Changing a minibinder against a thioredoxin-like protein from Thermoleophilum album

The target was a protein from Thermoleophilum album annotated as a thiol-disulfide isomerase or thioredoxin, and the binder was a 64-residue minibinder. All structures and binding outcomes here came from computation, and none was measured.

Target sequence: MGDGRFLNRAPSGARIALVVALTVSLSACGAGQRDATRPVPRIQQAPPPLARLYAQPSTLRPADEKSLQRTLQGLRGYPVVVNKWASWCGPCRAEFPLLREAALRLGRRVAFVGLNSEDASGPARSFLREEPVPYPSLRDGDGALARSLGIERVFPATVFFDRRGRRTHVKYGPYRTLAELLSDVERYAL

Starting binder sequence: MSKLFRELVNSPAMRRLRREMKRKYPNLEFDEDGGIVLNDESQIEVDIEYQNKFKKEYEKYRRR

Predicted complex (target, then binder):
Amino acid sequence: MGDGRFLNRAPSGARIALVVALTVSLSACGAGQRDATRPVPRIQQAPPPLARLYAQPSTLRPADEKSLQRTLQGLRGYPVVVNKWASWCGPCRAEFPLLREAALRLGRRVAFVGLNSEDASGPARSFLREEPVPYPSLRDGDGALARSLGIERVFPATVFFDRRGRRTHVKYGPYRTLAELLSDVERYAL
Amino acid sequence: MSKLFRELVNSPAMRRLRREMKRKYPNLEFDEDGGIVLNDESQIEVDIEYQNKFKKEYEKYRRR
Repeated sequence: MGDGRFLNRAPSGARIALVVALTVSLSACGAGQRDATRPVPRIQQAPPPLARLYAQPSTLRPADEKSLQRTLQGLRGYPVVVNKWASWCGPCRAEFPLLREAALRLGRRVAFVGLNSEDASGPARSFLREEPVPYPSLRDGDGALARSLGIERVFPATVFFDRRGRRTHVKYGPYRTLAELLSDVERYAL
Repeated sequence: MSKLFRELVNSPAMRRLRREMKRKYPNLEFDEDGGIVLNDESQIEVDIEYQNKFKKEYEKYRRR
């Protein structure tokens, strides 16, 4: 007279299948939303000069040649990576995720600074909202700062300074992989 | 903004510009983001020419 009270235990497998389908759907939807709503990443536990540099991440700061030199002088003791970019520059935009990740990994040991060059401020700020970075960018609307660093002609360009403030390397054009970028930081900055 | 930027990169005007550049400099390679792949430093002057033209097209597109 058992009415099969144990017959209802069998459907456990159906629950596993539902979970798999849901995870695939969420992954596809999440990629687009993560790009649109990405929070500004932050470098934590940096030494005081680097913590001051990173106090207002993903911003455009007014700058001229004097304030650029004061910024670099204040960073003595640390290697510096300066990345020249513009919102109209496709290769600049494509490499930004690599710079963000490198800065998150190494920003406590290496100063990362953007240089927004030959660009309009509105589009540049819009790009920084789309692709936030844990470091500030110096505003270089007329390209004078890029010229003073010897990188005025090519977008993007990344210039490396050692902890004594000596320029050790310039990368013309974009980094294509994180490994390529991290290798240059190790070789020319650290 | 990245969707609109990719529309510009793939636009007829930008495809025409890249064809013109490749006719003038047959060894040029372009990446998916509309930039020249710099294989050596001799291509820097060519890249400057291309980026100036690309920037002008971007500025027109942004004003629409």

The site consisted mostly of target loops, including S87 to C89, E118, R153 to F155 and G173 to R176. Helices contributed G90, P91, R93, A94, P123 and E130, and a strand contributed Y172.

In the starting design, the backbone of binder M1 and S2 hydrogen-bonded to target E130. Binder F5, in the first helix, and D33, in a loop, lay near target G90. The binder's third helix ran across the site, with I44, E45 and I48 near target R153 and V154, then Q51, K55 and Y58 against target W88, and finally R62 against target P123. This design was the first incumbent, meaning the best so far, and each candidate was made from and compared with the incumbent of the moment. All changes were to the binder.

The first candidate carried F5M and D33L and was predicted to destabilize the complex greatly. Binder F5 had rested against target W88, G90 and R93, and D33 against target G90 and A94. The variant could not be placed reliably, so its contacts were unknown. A flexible methionine may have been a poor substitute for a flat aromatic ring, but the leucine could also have been responsible.

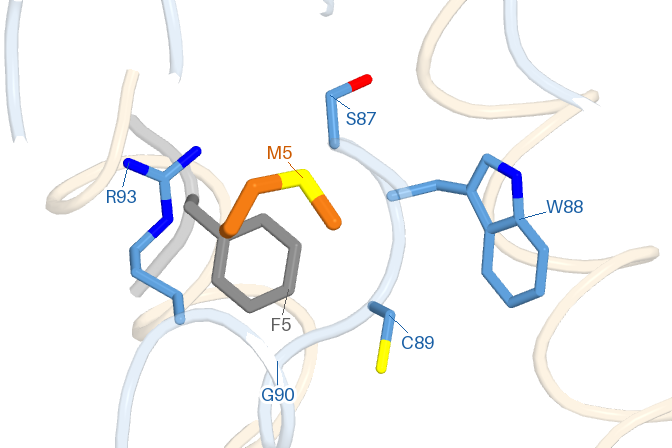
The F5M change near target W88, G90 and R93, with the old side chain in gray, the new one in orange and target residues in blue. Throughout, dashed lines are the polar contacts of just the one model drawn; the discussion ignores those that don't recur across predictions.

L38M, E45T and Y58E together gave a large predicted loss. Binder L38, in a loop, had only grazed target V154, Y172 and G173. Binder E45 had formed a salt bridge with target R153, while Y58 had hydrogen-bonded to target S87 and leaned on W88. No trustworthy binding mode emerged. Removing a charge pair and replacing a ring with an acid were both plausible causes.

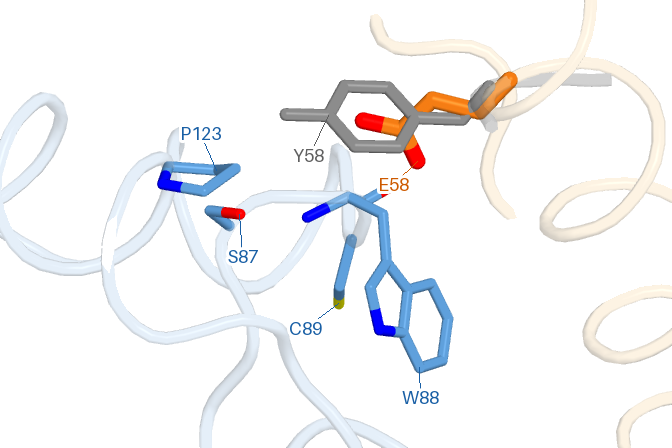
Y58E near target S87, W88 and P123, with the variant laid onto the earlier design's pose.

With L4R and V37E, the next candidate was expected to be a stronger binder. Position 4, in the first helix, had no lasting target contact as either leucine or arginine, and loop position 37 only brushed target R176 before and after. A glutamate near that arginine might have offered some electrostatic attraction, but the contacts did not explain the gain. Both changes entered the incumbent.

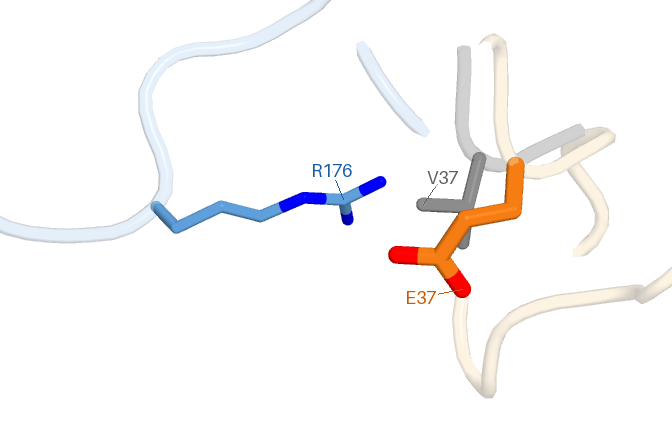
The V37E change beside target R176.

The combination of G35I, K55M and R62A was computed to be strongly unfavorable. Binder G35 had sat in a loop at the edge of target P91. Binder K55 had lain along target W88 and hydrogen-bonded to the backbone of E118, and R62 had rested on target P123. The new pose was too uncertain to read. Methionine cannot donate lysine's side-chain hydrogen bond, and a branched isoleucine restricts a loop far more than glycine does, so there was more than one possible explanation.

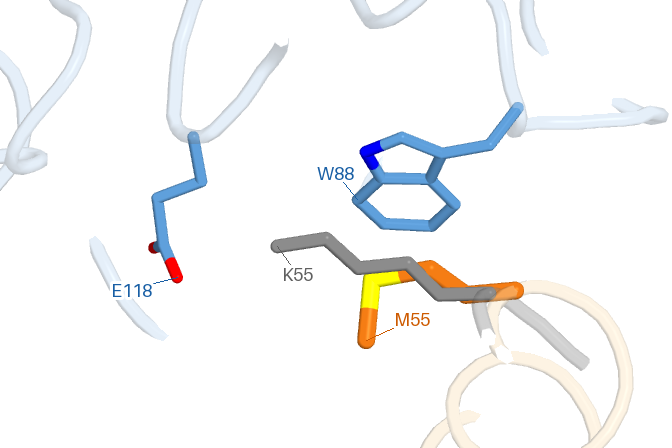
The K55M change beside target W88 and E118.

Pairing E45R with F54R, both in the third helix, produced a large predicted loss. Binder E45 had been the partner of target R153, whereas F54 had made only glancing contact with target W88. Again no dependable pose was found. The charge reversal may have set one arginine against another, and losing the phenylalanine may have disturbed the binder's own packing.

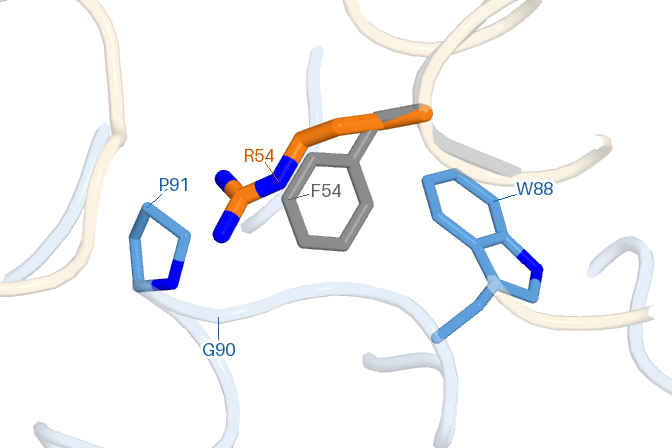
F54R near target W88, G90 and P91, with the variant laid onto the earlier design's pose.

D47W and Q51M, one helical turn apart, left predicted binding essentially unchanged. Binder Q51 had touched target W88 and F155 and hydrogen-bonded to the F155 backbone. M51 lost that bond and lay against target W88, C89 and P91. Binder D47 had only skimmed target V154 and F155, but W47 settled against P91, F155 and P174 and made its own hydrogen bond to the F155 backbone. Elsewhere, the backbone of binder I36 bonded to target R176, and binder I48 reached target V154. The tryptophan may have made up for what the glutamine had supplied. Neither change was kept.

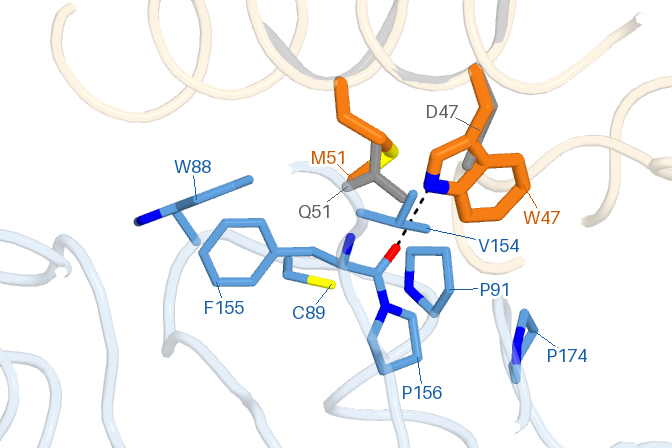
Q51M and D47W near target W88, P91, F155 and P174, with the old binder laid onto the new pose.

A candidate with L38N and Y58F was predicted to stabilize the complex. Loop position 38 gave up a faint contact with target V154. In the incumbent, binder Y58 had rested on target W88 without the starting design's hydrogen bond to S87, and F58 now fitted against S87, W88 and P123. Binder S2 lost a hydrogen bond to target E130, though its backbone stayed bonded. The ring at 58 seemed to matter more than its hydroxyl, although the gain could not be assigned to either change alone. Both were carried forward.

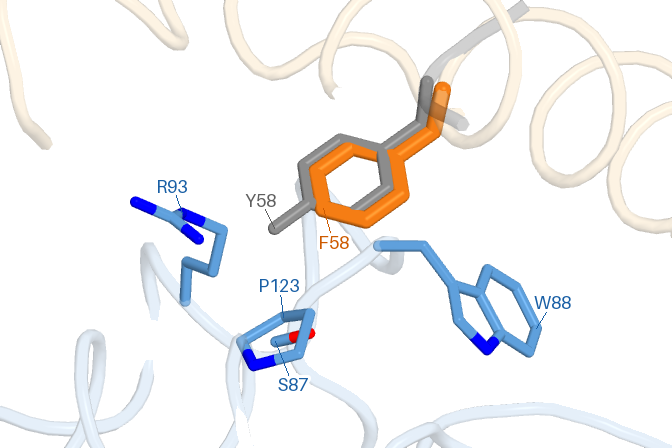
The Y58F change among target S87, W88, R93 and P123.

E45T on its own was computed to be highly unfavorable. The salt bridge to target R153 disappeared, and the short, neutral threonine scarcely reached the arginine. The backbone of binder I36 and E37 gained hydrogen bonds to target R176, while binder M1 left target G90 and S2 lost its backbone bond to target E130. This isolated change suggested that the acid mattered, and that it could have contributed to the earlier losses involving position 45.

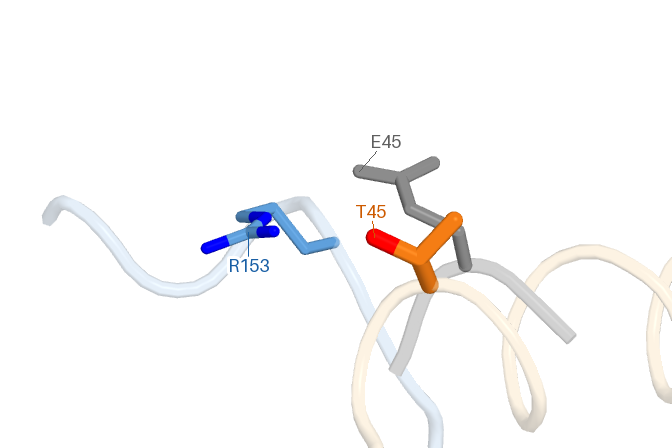
The E45T change beside target R153.

The candidate bearing D31P and Q51N was expected to be a much weaker binder. Binder D31, in a loop, had formed a salt bridge with target R176, and Q51 had contacted target W88 and F155 while bonding to the F155 backbone. The variant had no reliable placement. Proline removed a charge and constrained the loop, and asparagine, one carbon shorter than glutamine, may have fallen short of F155, this time with no tryptophan at 47 to stand in.

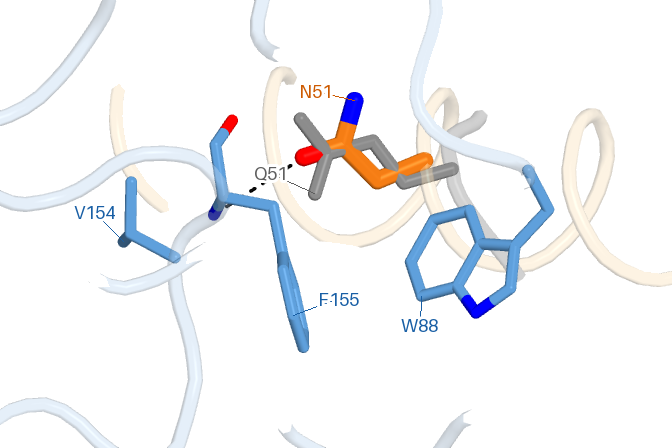
The Q51N change near target W88, V154 and F155.

For S2R with E45R, the result was a large predicted loss. Binder S2 had held target E130 through its backbone, and R2 instead lay against it and formed a salt bridge. Binder R45, however, lost the bridge to target R153 and found no other stable partner. Binder I44 gained contact with R153, and M1 lost contact with target G90. A new charge pair at the binder's tip apparently could not offset the missing one on its third helix.

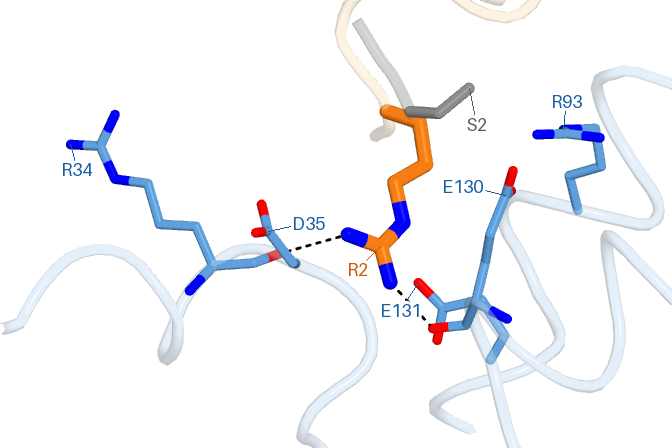
The S2R change near target R93, E130 and E131.

R62M alone yielded a predicted gain. Near the end of the third helix, the arginine had rested on target P123, and the methionine touched it only lightly. Reduced contact did not explain an improvement, although an uncharged side chain may have been better suited to the neighborhood of a nonpolar proline. The incumbent took on M62.

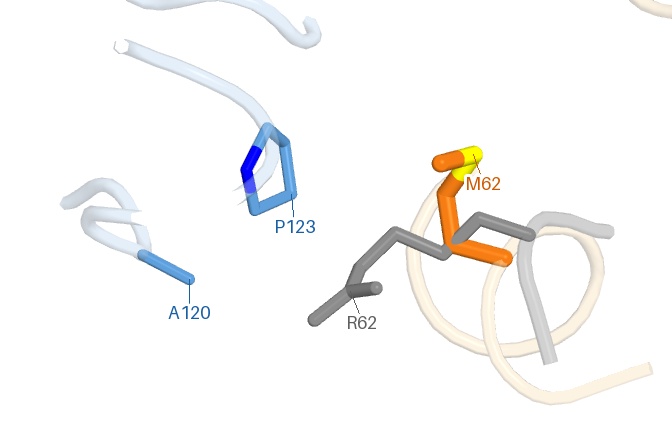
The R62M change near target A120 and P123.

N39I and K55R were together predicted to destabilize the complex. Loop residue N39 had made slight contacts with target G173, P174 and R176, which isoleucine did not maintain. Binder R55 preserved the lysine's contact with target W88 and its bond to the E118 backbone, and added packing and a salt bridge with E118. The richer contacts at 55 did not account for the loss, which might have come from removing the polar asparagine or from accommodating the bulkier arginine. The incumbent stood.

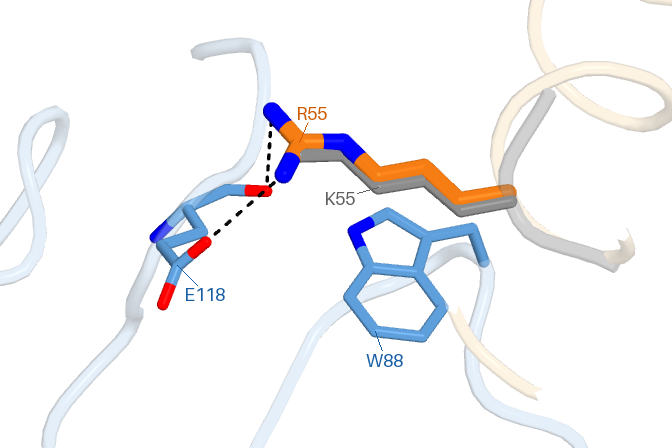
The K55R change beside target W88 and E118.

Combining I36L with E45F was computed to be very unfavorable. Loop position 36 remained at the fringe of target R176, while binder F45 lost the salt bridge to target R153 and made no persistent contact. Binder D33 gained contact with target G90, and K55 traded its bond to the target E118 backbone for a salt bridge with that residue. Like threonine and arginine, phenylalanine lacked the negative charge at 45, which was the likeliest common cause.

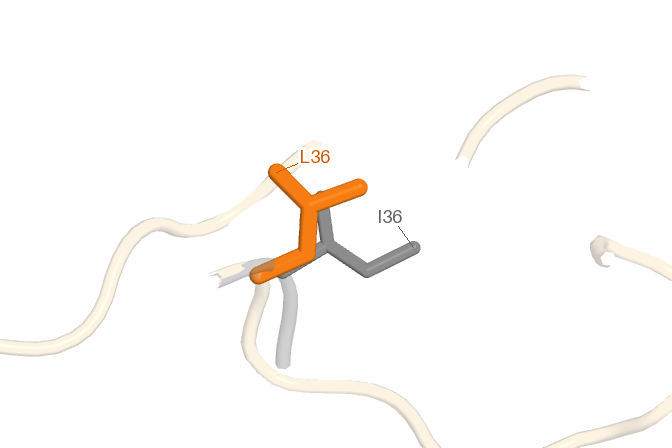
The I36L change, with no target residue close enough to be drawn.

I44L, V46P and I48A, all in the third helix, were predicted to stabilize the complex greatly. Binder I44 had contacted target V154, and L44 spread across R153, V154 and Y172. Shrinking position 48 left it only lightly touching R153 and V154, and position 46 stayed off the target. Binder N39 gained contact with target G173 and Q51 with target V154, while binder E41 took over the R153 salt bridge from E45. The smaller alanine and a proline early in the helix may have let it seat differently, but no change was tested alone. Target R153 still had an acidic partner. All three changes joined the incumbent.

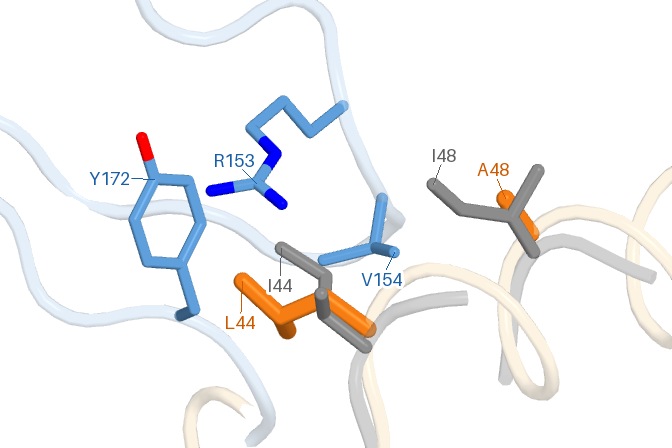
I44L and I48A near target R153, V154 and Y172.

A48M, F54V and K55Y gave a large predicted loss. Binder A48 had been in light contact with target R153 and V154, as had F54 with target W88, while K55 had lain on W88 and bonded to the target E118 backbone. No credible pose remained. Renewed bulk at 48, a missing ring at 54 or the loss of lysine's flexible, charged side chain could each have contributed.

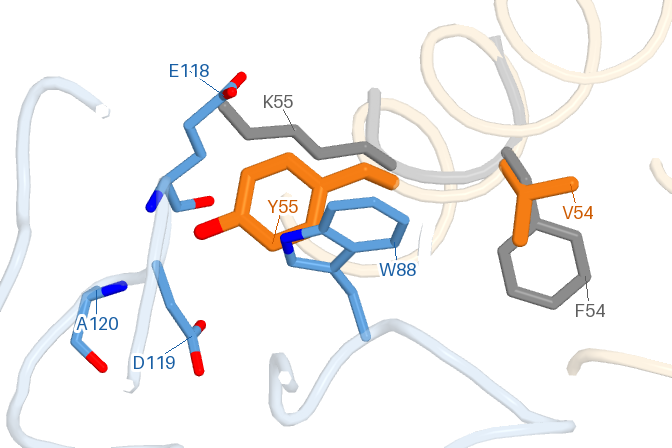
K55Y and F54V near target W88, E118, D119 and A120, with the variant laid onto the earlier design's pose.

The best design overall carried L4R, V37E, L38N, I44L, V46P, I48A, Y58F and R62M. It was expected to be a much stronger binder than the start, and its interface was modelled with confidence.

Final binder sequence: MSKRFRELVNSPAMRRLRREMKRKYPNLEFDEDGGIENNDESQLEPDAEYQNKFKKEFEKYMRR

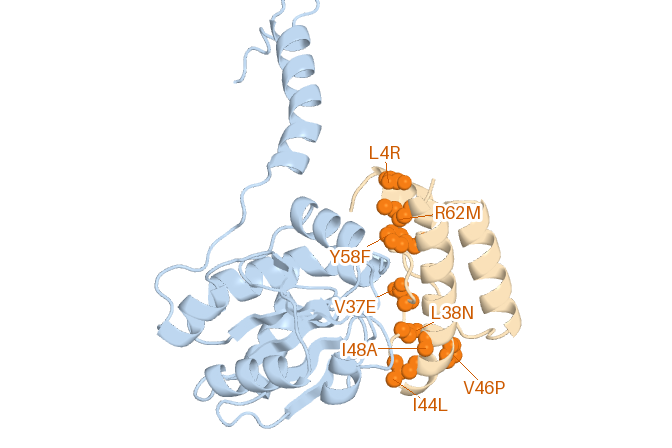
The whole final complex, with the target in pale blue, the binder in pale orange and side chains that differ from the start as orange spheres.

The predictions favored surrounding target W88 with aromatic rings at binder positions 5 and 58 and the long side chains of Q51 and K55, which also hydrogen-bonded to the target backbone at F155 and E118. Bonding to F155 could come from tryptophan at 47 instead, with no net predicted gain. Near target R153, V154 and Y172, they favored leucine at 44 together with proline at 46 and alanine at 48, and beside target P123 they preferred methionine to arginine at 62.

The clearest preference was for an acid facing target R153, supplied first by binder E45 and finally by E41, with E45 still present. Target R176 was met by a polar binder loop, through a salt bridge from D31 and hydrogen bonds from N39 and the backbone of I36 and E37, while the backbone of binder S2 held target E130. The predictions argued against neutral or positive replacements for E45 and, less certainly because other changes came along, against replacing F5, F54 or K55, shortening Q51 or putting an acid at 58. Extra contacts alone did not ensure a predicted gain.